Editing a nanobody against an acyl carrier protein

The target was an acyl carrier protein from Hymenobacter, possibly a single domain of it.

Target sequence: MLATPSLPSGDLTRHVKHLIRRRKGVPLNRLRPTADLQAELGFDTLDLVDIILELEQHYRLTIPDEVPLRTINDFVQFLSRQQSNGSSARAA

Starting nanobody, numbered sequentially along the chain: QVQLAESGGGLVQAGGSLRLSCAASGRTFSIKAMGWFRQAPGKERDFVAGIKVPSRRTYYADSVKGRFTITRDNYKNTLYLQMDSLKPEDTAVYYCKGHVLDLDTGTYYDVWGQGTLVTVSS

All structures and binding outcomes described here came from a model, and none was measured.

Trial 1. The edits A33F and K52Y enlarged two binder residues. Ala33 in CDR1 had only grazed the target's Leu46, while Lys52 in CDR2 had packed against target Val49 and Leu53 and formed a salt bridge with Glu56. The pair was predicted to be strongly deleterious, and no reliable complex emerged. The rings may have crowded the target's helix, or the lost salt bridge may have mattered.

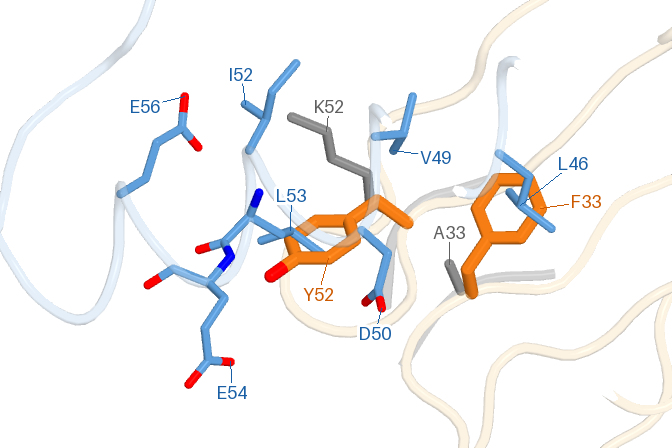
A33F and K52Y are overlaid on the parent's pose near target Leu46, Val49, Leu53 and Glu56, with old side chains gray, new ones orange and target residues blue. In every panel, a dashed line is a polar contact in that particular model; some don't hold up in repeat predictions, and the text doesn't count them.

Trial 2. K52Y was next combined with G35F, at a CDR1 glycine that lay just within reach of target Leu46. By the model, this variant was far less likely to bind than the parent sequence, and it could not be placed with confidence. Glycine may leave room that a phenylalanine would fill, but the shared K52Y edit could also account for both results so far.

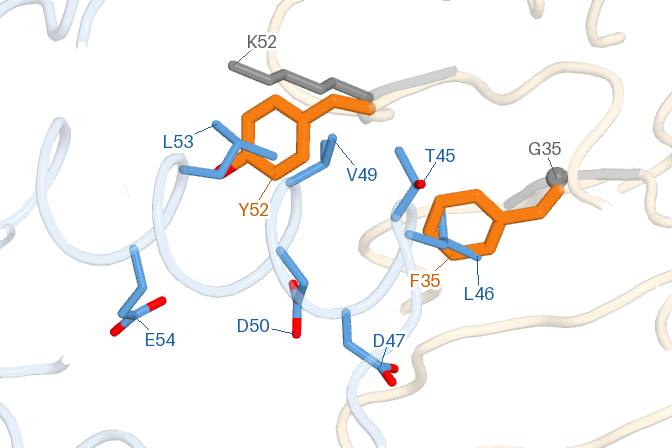
G35F and K52Y are overlaid on the parent's pose beside target Leu46, Val49 and Leu53.

Trial 3. Y59T and Y108W replaced two binder tyrosines. Tyr59 in CDR2 had rested on target Val49, and Tyr108 in CDR3 on target Arg22 and Arg23. The combination was predicted to be deleterious, with an uncertain binding arrangement. Threonine may have been too short to cover the valine, or tryptophan may have fitted poorly against the arginines.

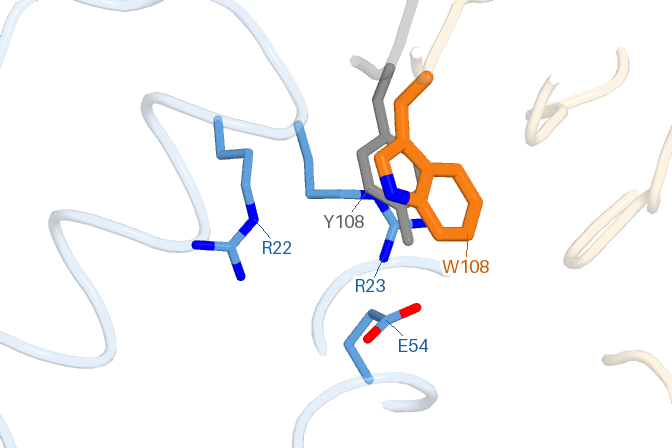
Y108W is shown with target Arg22, Arg23 and Glu54.

Trial 4. Y59N shortened the side chain on target Val49, and K97L removed a CDR3 charge. Binder Lys97 had formed salt bridges with target Asp44 and Asp47 and packed on Leu46, though it also sat near the like-charged Lys24. Binding became far less likely, by the model, and no dependable pose was found. Leucine cannot pair with aspartates, which offers a plausible explanation, although the tyrosine ring was lost at the same time.

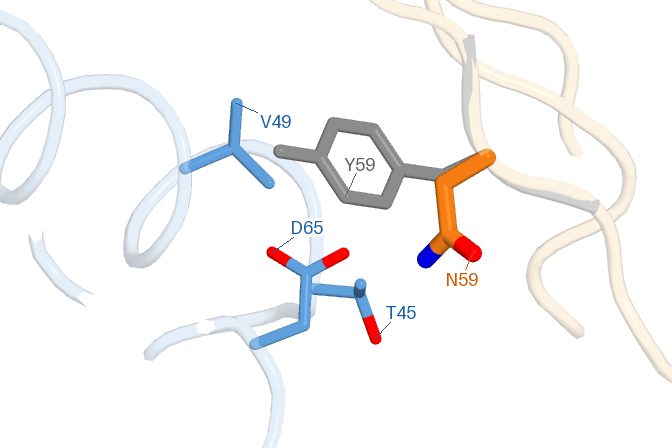
Y59N is overlaid on the parent's pose near target Thr45, Val49 and Asp65.

Trial 5. A33I and G35W put large hydrophobic side chains at two CDR1 positions that had made only glancing contact with target Leu46. The edits were predicted to be deleterious, and the model settled on no clear complex. Light contact need not mean there is a cavity to fill, and these residues may have been small because the space was tight.

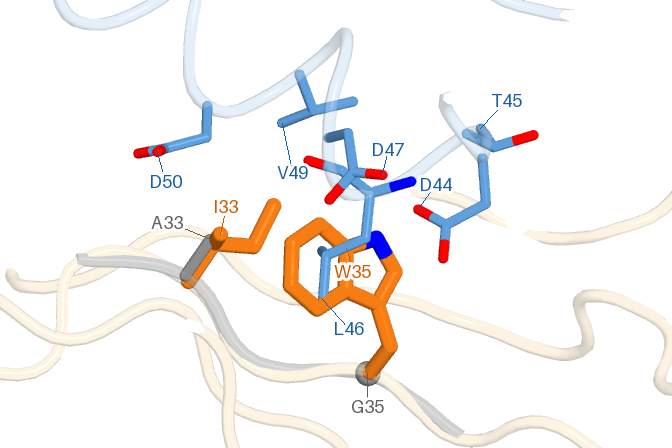
A33I and G35W are overlaid on the parent's pose around target Leu46, Val49 and Asp50.

Trial 6. K32S, made alone, shortened a CDR1 lysine that had brushed target Arg23 and Leu53. It was predicted to be beneficial, and the variant became the parent sequence. Ser32 formed a hydrogen bond with target Asp50. The likely advantage was that a short hydroxyl could engage the aspartate, whereas the long lysine had contributed little and carried a positive charge near the target's arginine.

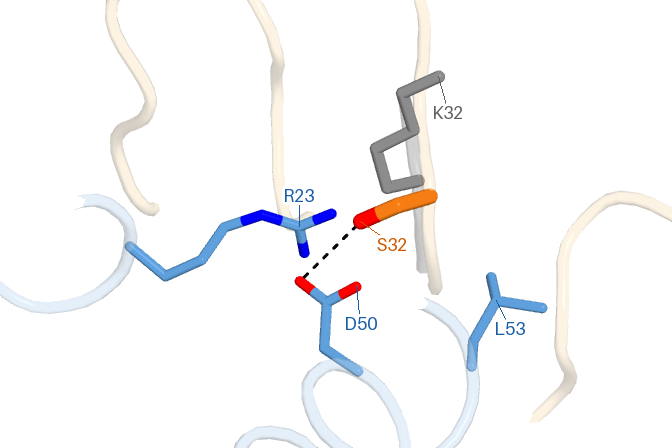
K32S is shown with target Arg23, Asp50 and Leu53.

Trial 7. S32I and A33N changed neighboring CDR1 residues. In the new parent sequence, Ser32 hydrogen-bonded to target Asp50, and Ala33 packed on target Leu46 and Asp50. The model rated the variant less likely to bind. Asn33 kept the Leu46 contact and made its own hydrogen bond to Asp50, but Ile32 only skimmed Arg23 and Asp50. Binder His99 also lost its hold on target Leu46 and Asp47, suggesting that the CDR1 changes had disturbed the seating of CDR3.

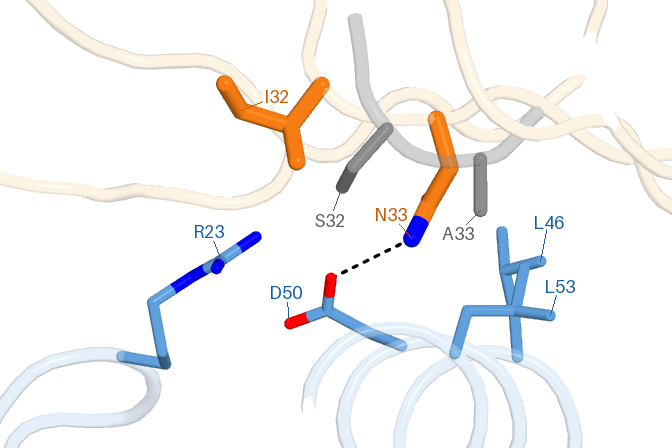
S32I and A33N are shown with target Arg23, Leu46 and Asp50.

Trial 8. H99Y replaced a CDR3 histidine that had packed against target Leu46, Asp47 and Asp50 and hydrogen-bonded to both aspartates. This single edit was predicted to be strongly deleterious and left no trustworthy pose. The larger tyrosine ring probably could not reproduce the histidine's polar contacts in this acidic patch.

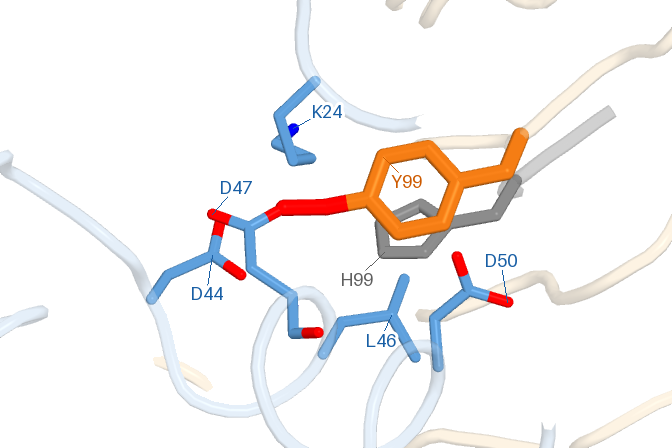
H99Y is shown with target Leu46, Asp47 and Asp50.

Trial 9. M34F altered a CDR1 residue that scarcely reached target Leu46, and K52I altered the CDR2 lysine that lay on target Val49 and Leu53 and paired with Glu56. Together they made binding less likely, by the model. Phe34 remained just as marginal, while Ile52 packed on Val49, Asp50 and Leu53 without a salt bridge. A hydrocarbon against Asp50 may have been unfavorable, or the ring at 34 may have strained the nanobody's own packing.

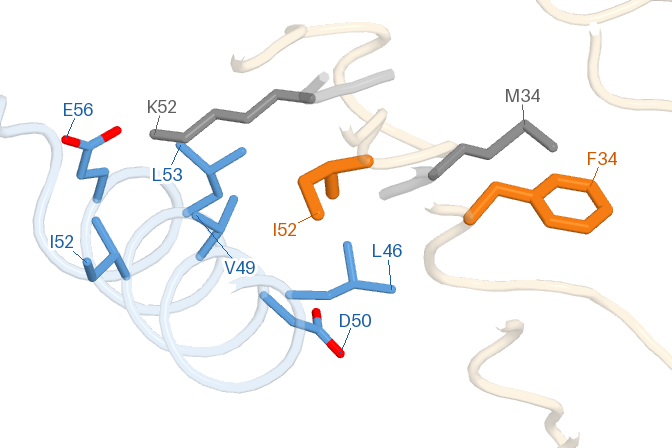
M34F and K52I are shown with target Leu46, Val49, Asp50, Leu53 and Glu56.

Trial 10. A33L enlarged the binder alanine on target Leu46 and Asp50, and G106W replaced a CDR3 glycine that had no consistent target contact. The result was predicted to be deleterious. Leu33 additionally reached target Val49, but Trp106 found no stable partner. The hydrogen bonds from binder Ser32 to target Asp50 and from binder His99 to target Asp47 disappeared, so the extra packing seems to have cost more useful polar contacts.

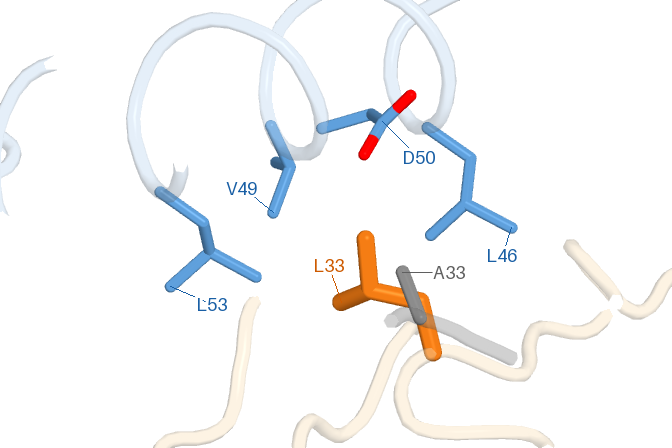
A33L is shown with target Leu46, Val49, Asp50 and Leu53.

Trial 11. T28N changed a CDR1 residue with no lasting target contact, and H99K changed the histidine that hydrogen-bonded to target Asp47 and Asp50. By the model, this variant was more likely to bind, and both edits entered the parent sequence. Lys99 kept the packing on Leu46, Asp47 and Asp50 and formed a salt bridge with Asp47, although binder Asp110 lost its salt bridge with target Lys24. Asn28 still made no steady contact. A full positive charge among the aspartates was the probable benefit, but the edits were not tested separately.

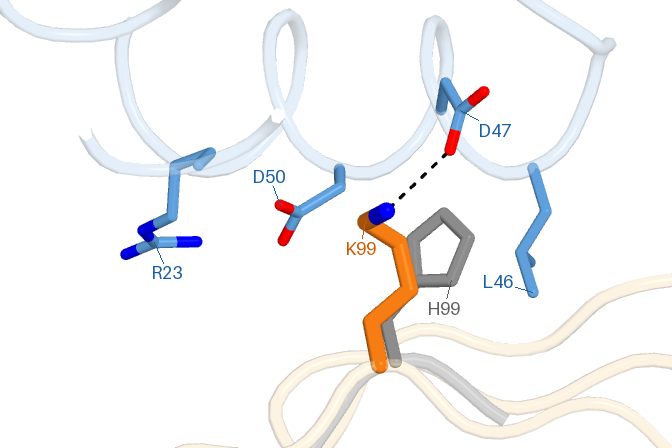
H99K is shown with target Arg23, Leu46, Asp47 and Asp50.

Trial 12. K52R lengthened the binder lysine that now paired with target Asp50, packed on Leu53 and lay near Arg23. K99E reversed the charge that had paired with target Asp47. The two were predicted to be deleterious. Arg52 kept the lysine's contacts and added a salt bridge with target Glu54. Glu99 paired with target Lys24 and hydrogen-bonded to the Asp47 backbone, but sat close to Asp44, Asp47 and Asp50. Repulsion from these aspartates probably outweighed the new attractions.

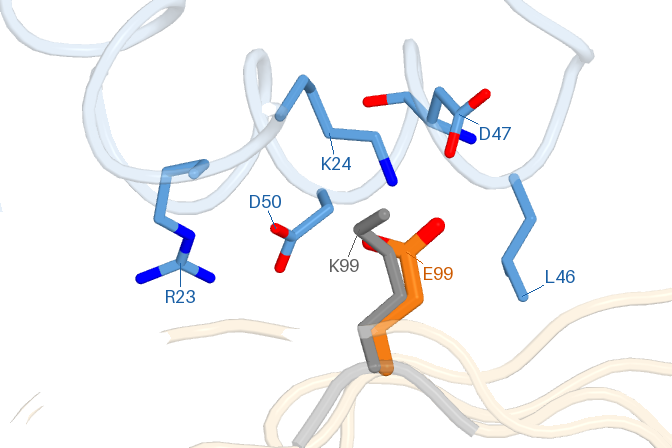
K99E is shown with target Lys24, Leu46, Asp47 and Asp50.

Trial 13. Y59L and Y108N removed two binder rings. Tyr59 had covered target Val49, and Tyr108 had packed on target Arg22 and Arg23 with a hydrogen bond to the latter. The variant was less likely to bind, by the model. Leu59 still touched Val49, and Asn108 retained its packing and hydrogen bond with Arg23 but no longer reached Arg22. Binder Ser32 gained a hydrogen bond to Arg23, which apparently did not make up for the loss of the broad tyrosine surfaces.

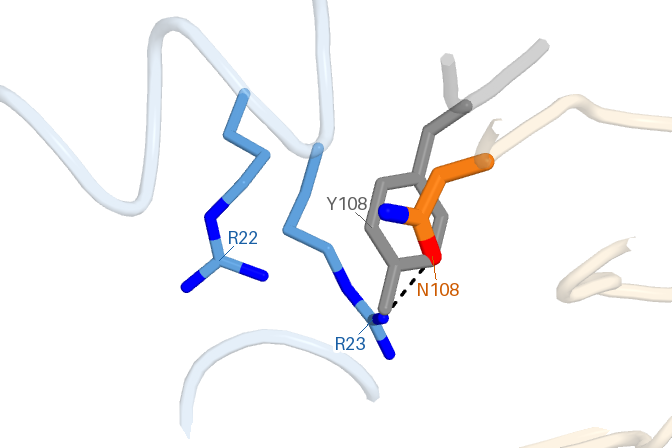
Y108N is shown with target Arg22 and Arg23.

Trial 14. A33D introduced a negative charge where binder Ala33 had packed on target Leu46. K52N removed the positive charge that had paired with target Asp50 near Arg23, from a side chain that also rested on Leu53. The pair was predicted to be beneficial and was carried into the parent sequence. Asp33 packed on Leu46 and Asp50 despite sharing the latter's charge, and Asn52 kept only the Leu53 contact. Binder Tyr59 gained packing on target Thr45 and Leu46, while binder Ser32 lost its hydrogen bond to Asp50. The contacts do not readily explain the gain, though relief of the repulsion from Arg23 and a closer fit of Tyr59 may have helped.

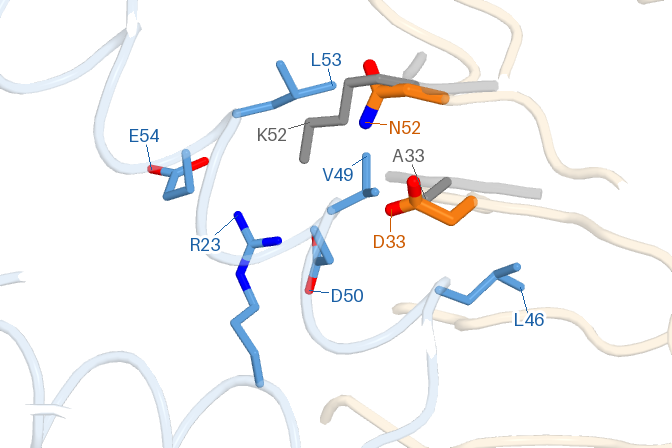
A33D and K52N are shown with target Arg23, Leu46, Asp50 and Leu53.

Trial 15. K99N substituted a short, neutral amide for the binder lysine that packed on target Leu46, Asp47 and Asp50 and paired with Asp47. The edit was predicted to be deleterious. Asn99 hardly reached those residues. Binder Tyr59 gained target Leu53 but left Thr45 and Leu46, and the backbone of binder Gly106 lost a hydrogen bond to target Arg22. The lysine's reach and charge thus appeared to steady the wider interface.

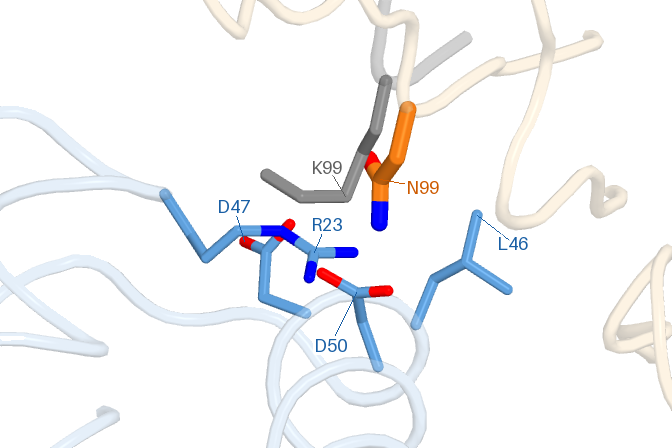
K99N is shown with target Leu46, Asp47 and Asp50.

Trial 16. G35S added a small side chain to the CDR1 glycine at the edge of target Leu46. Binding was far less likely, by the model, with no convincing pose. Since even serine had this effect alone, position 35 may have had no spare room or may have needed glycine's backbone flexibility. Either would fit the earlier results with phenylalanine and tryptophan.

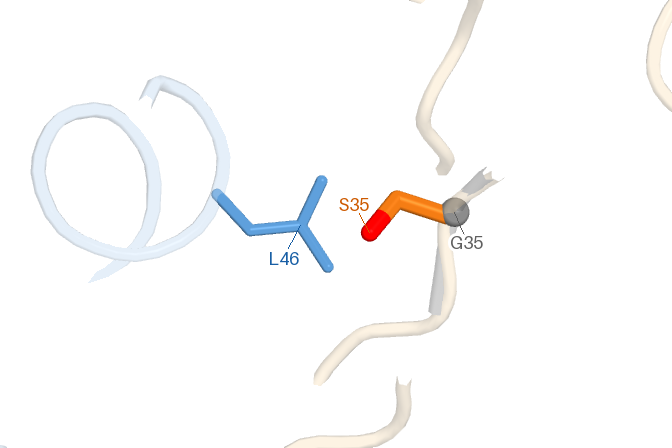
G35S is overlaid on the parent's pose beside target Leu46.

Trial 17. K99V and G106Y both fell in CDR3, where Lys99 had paired with target Asp47 and the Gly106 backbone had hydrogen-bonded to target Arg22. They were predicted to be strongly deleterious, and the model could not position the binder reliably. Valine offers neither charge nor reach toward the aspartates, and the tyrosine may also have reshaped the loop.

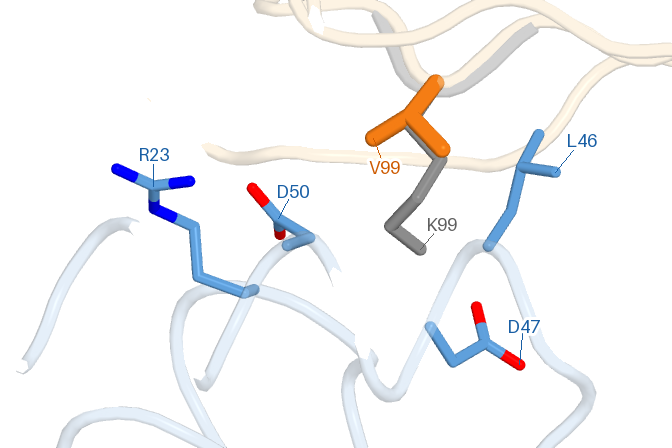
K99V is overlaid on the parent's pose near target Leu46, Asp47 and Asp50.

Trial 18. S55N changed a CDR2 serine in faint contact with target Leu53, and K99Y replaced the lysine lying against target Leu46, Asp47 and Asp50. The model judged this variant far less likely to bind and gave it no secure pose. Tyrosine at 99 was the likelier cause, since it had a similar effect alone in trial 8.

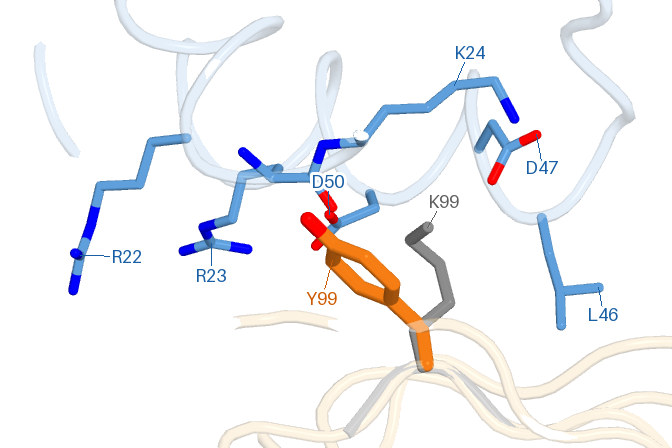
K99Y is overlaid on the parent's pose near target Leu46, Asp47 and Asp50.

Trial 19. K99E, this time alone, put a carboxylate in place of the binder amine that paired with target Asp47. It was predicted to be strongly deleterious, and no well-defined complex formed in the model. This isolated the charge reversal and supported the inference from trial 12 that the target's aspartates repel an acid at this position.

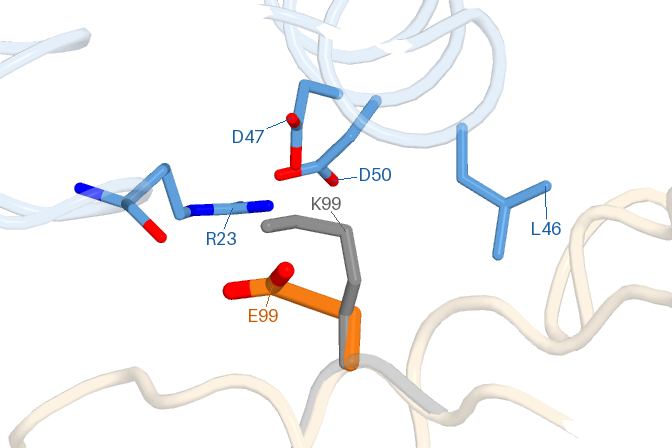
K99E is overlaid on the parent's pose near target Arg23, Asp47 and Asp50.

The best design overall was the parent sequence from trial 14, carrying T28N, K32S, A33D, K52N and H99K. By the model, it was far more likely to bind than the starting nanobody, and its interface was predicted with confidence.

Final sequence: QVQLAESGGGLVQAGGSLRLSCAASGRNFSISDMGWFRQAPGKERDFVAGINVPSRRTYYADSVKGRFTITRDNYKNTLYLQMDSLKPEDTAVYYCKGKVLDLDTGTYYDVWGQGTLVTVSS

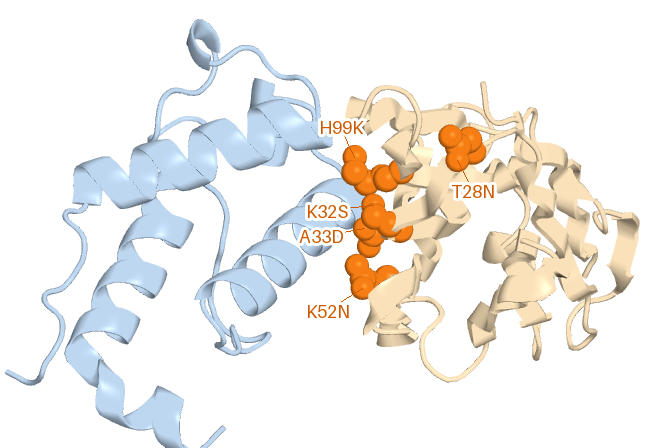
The final complex is shown with the target pale blue, the binder pale orange and the side chains that differ from the start as orange spheres.

Against this target, the predictions favored positive charge facing the acidic patch of Asp44, Asp47 and Asp50. Binder Lys97 paired with Asp44 and Asp47, Lys99 paired with Asp47, and both laid their long side chains on target Leu46. Position 99 had the clearest evidence: histidine was workable and lysine appeared better, while variants with glutamate, asparagine, valine or tyrosine all fell behind.

Around these lysines, the modelled interface relied on aromatic side chains. Framework Phe37 and Phe47, never edited, packed on target Asp44 and Thr45, respectively. Binder Tyr59 covered target Thr45, Leu46 and Val49, and binder Tyr108 lay on target Arg22 and Arg23, next to the backbone hydrogen bond from Gly106 to Arg22. The predictions favored keeping both tyrosines, though each was only replaced alongside another edit. Binder Arg57 added packing on target Leu53 and a salt bridge with Glu56.

In CDR1 and CDR2, the predictions favored compact residues: serine at 32, glycine at 35, and the pairing of aspartate at 33 with asparagine at 52, whose separate effects remained unknown. They argued against any side chain at 35, an acid at 99, and bulky hydrophobic residues at 33, 52 or 106, although those bulky edits were only tried in pairs.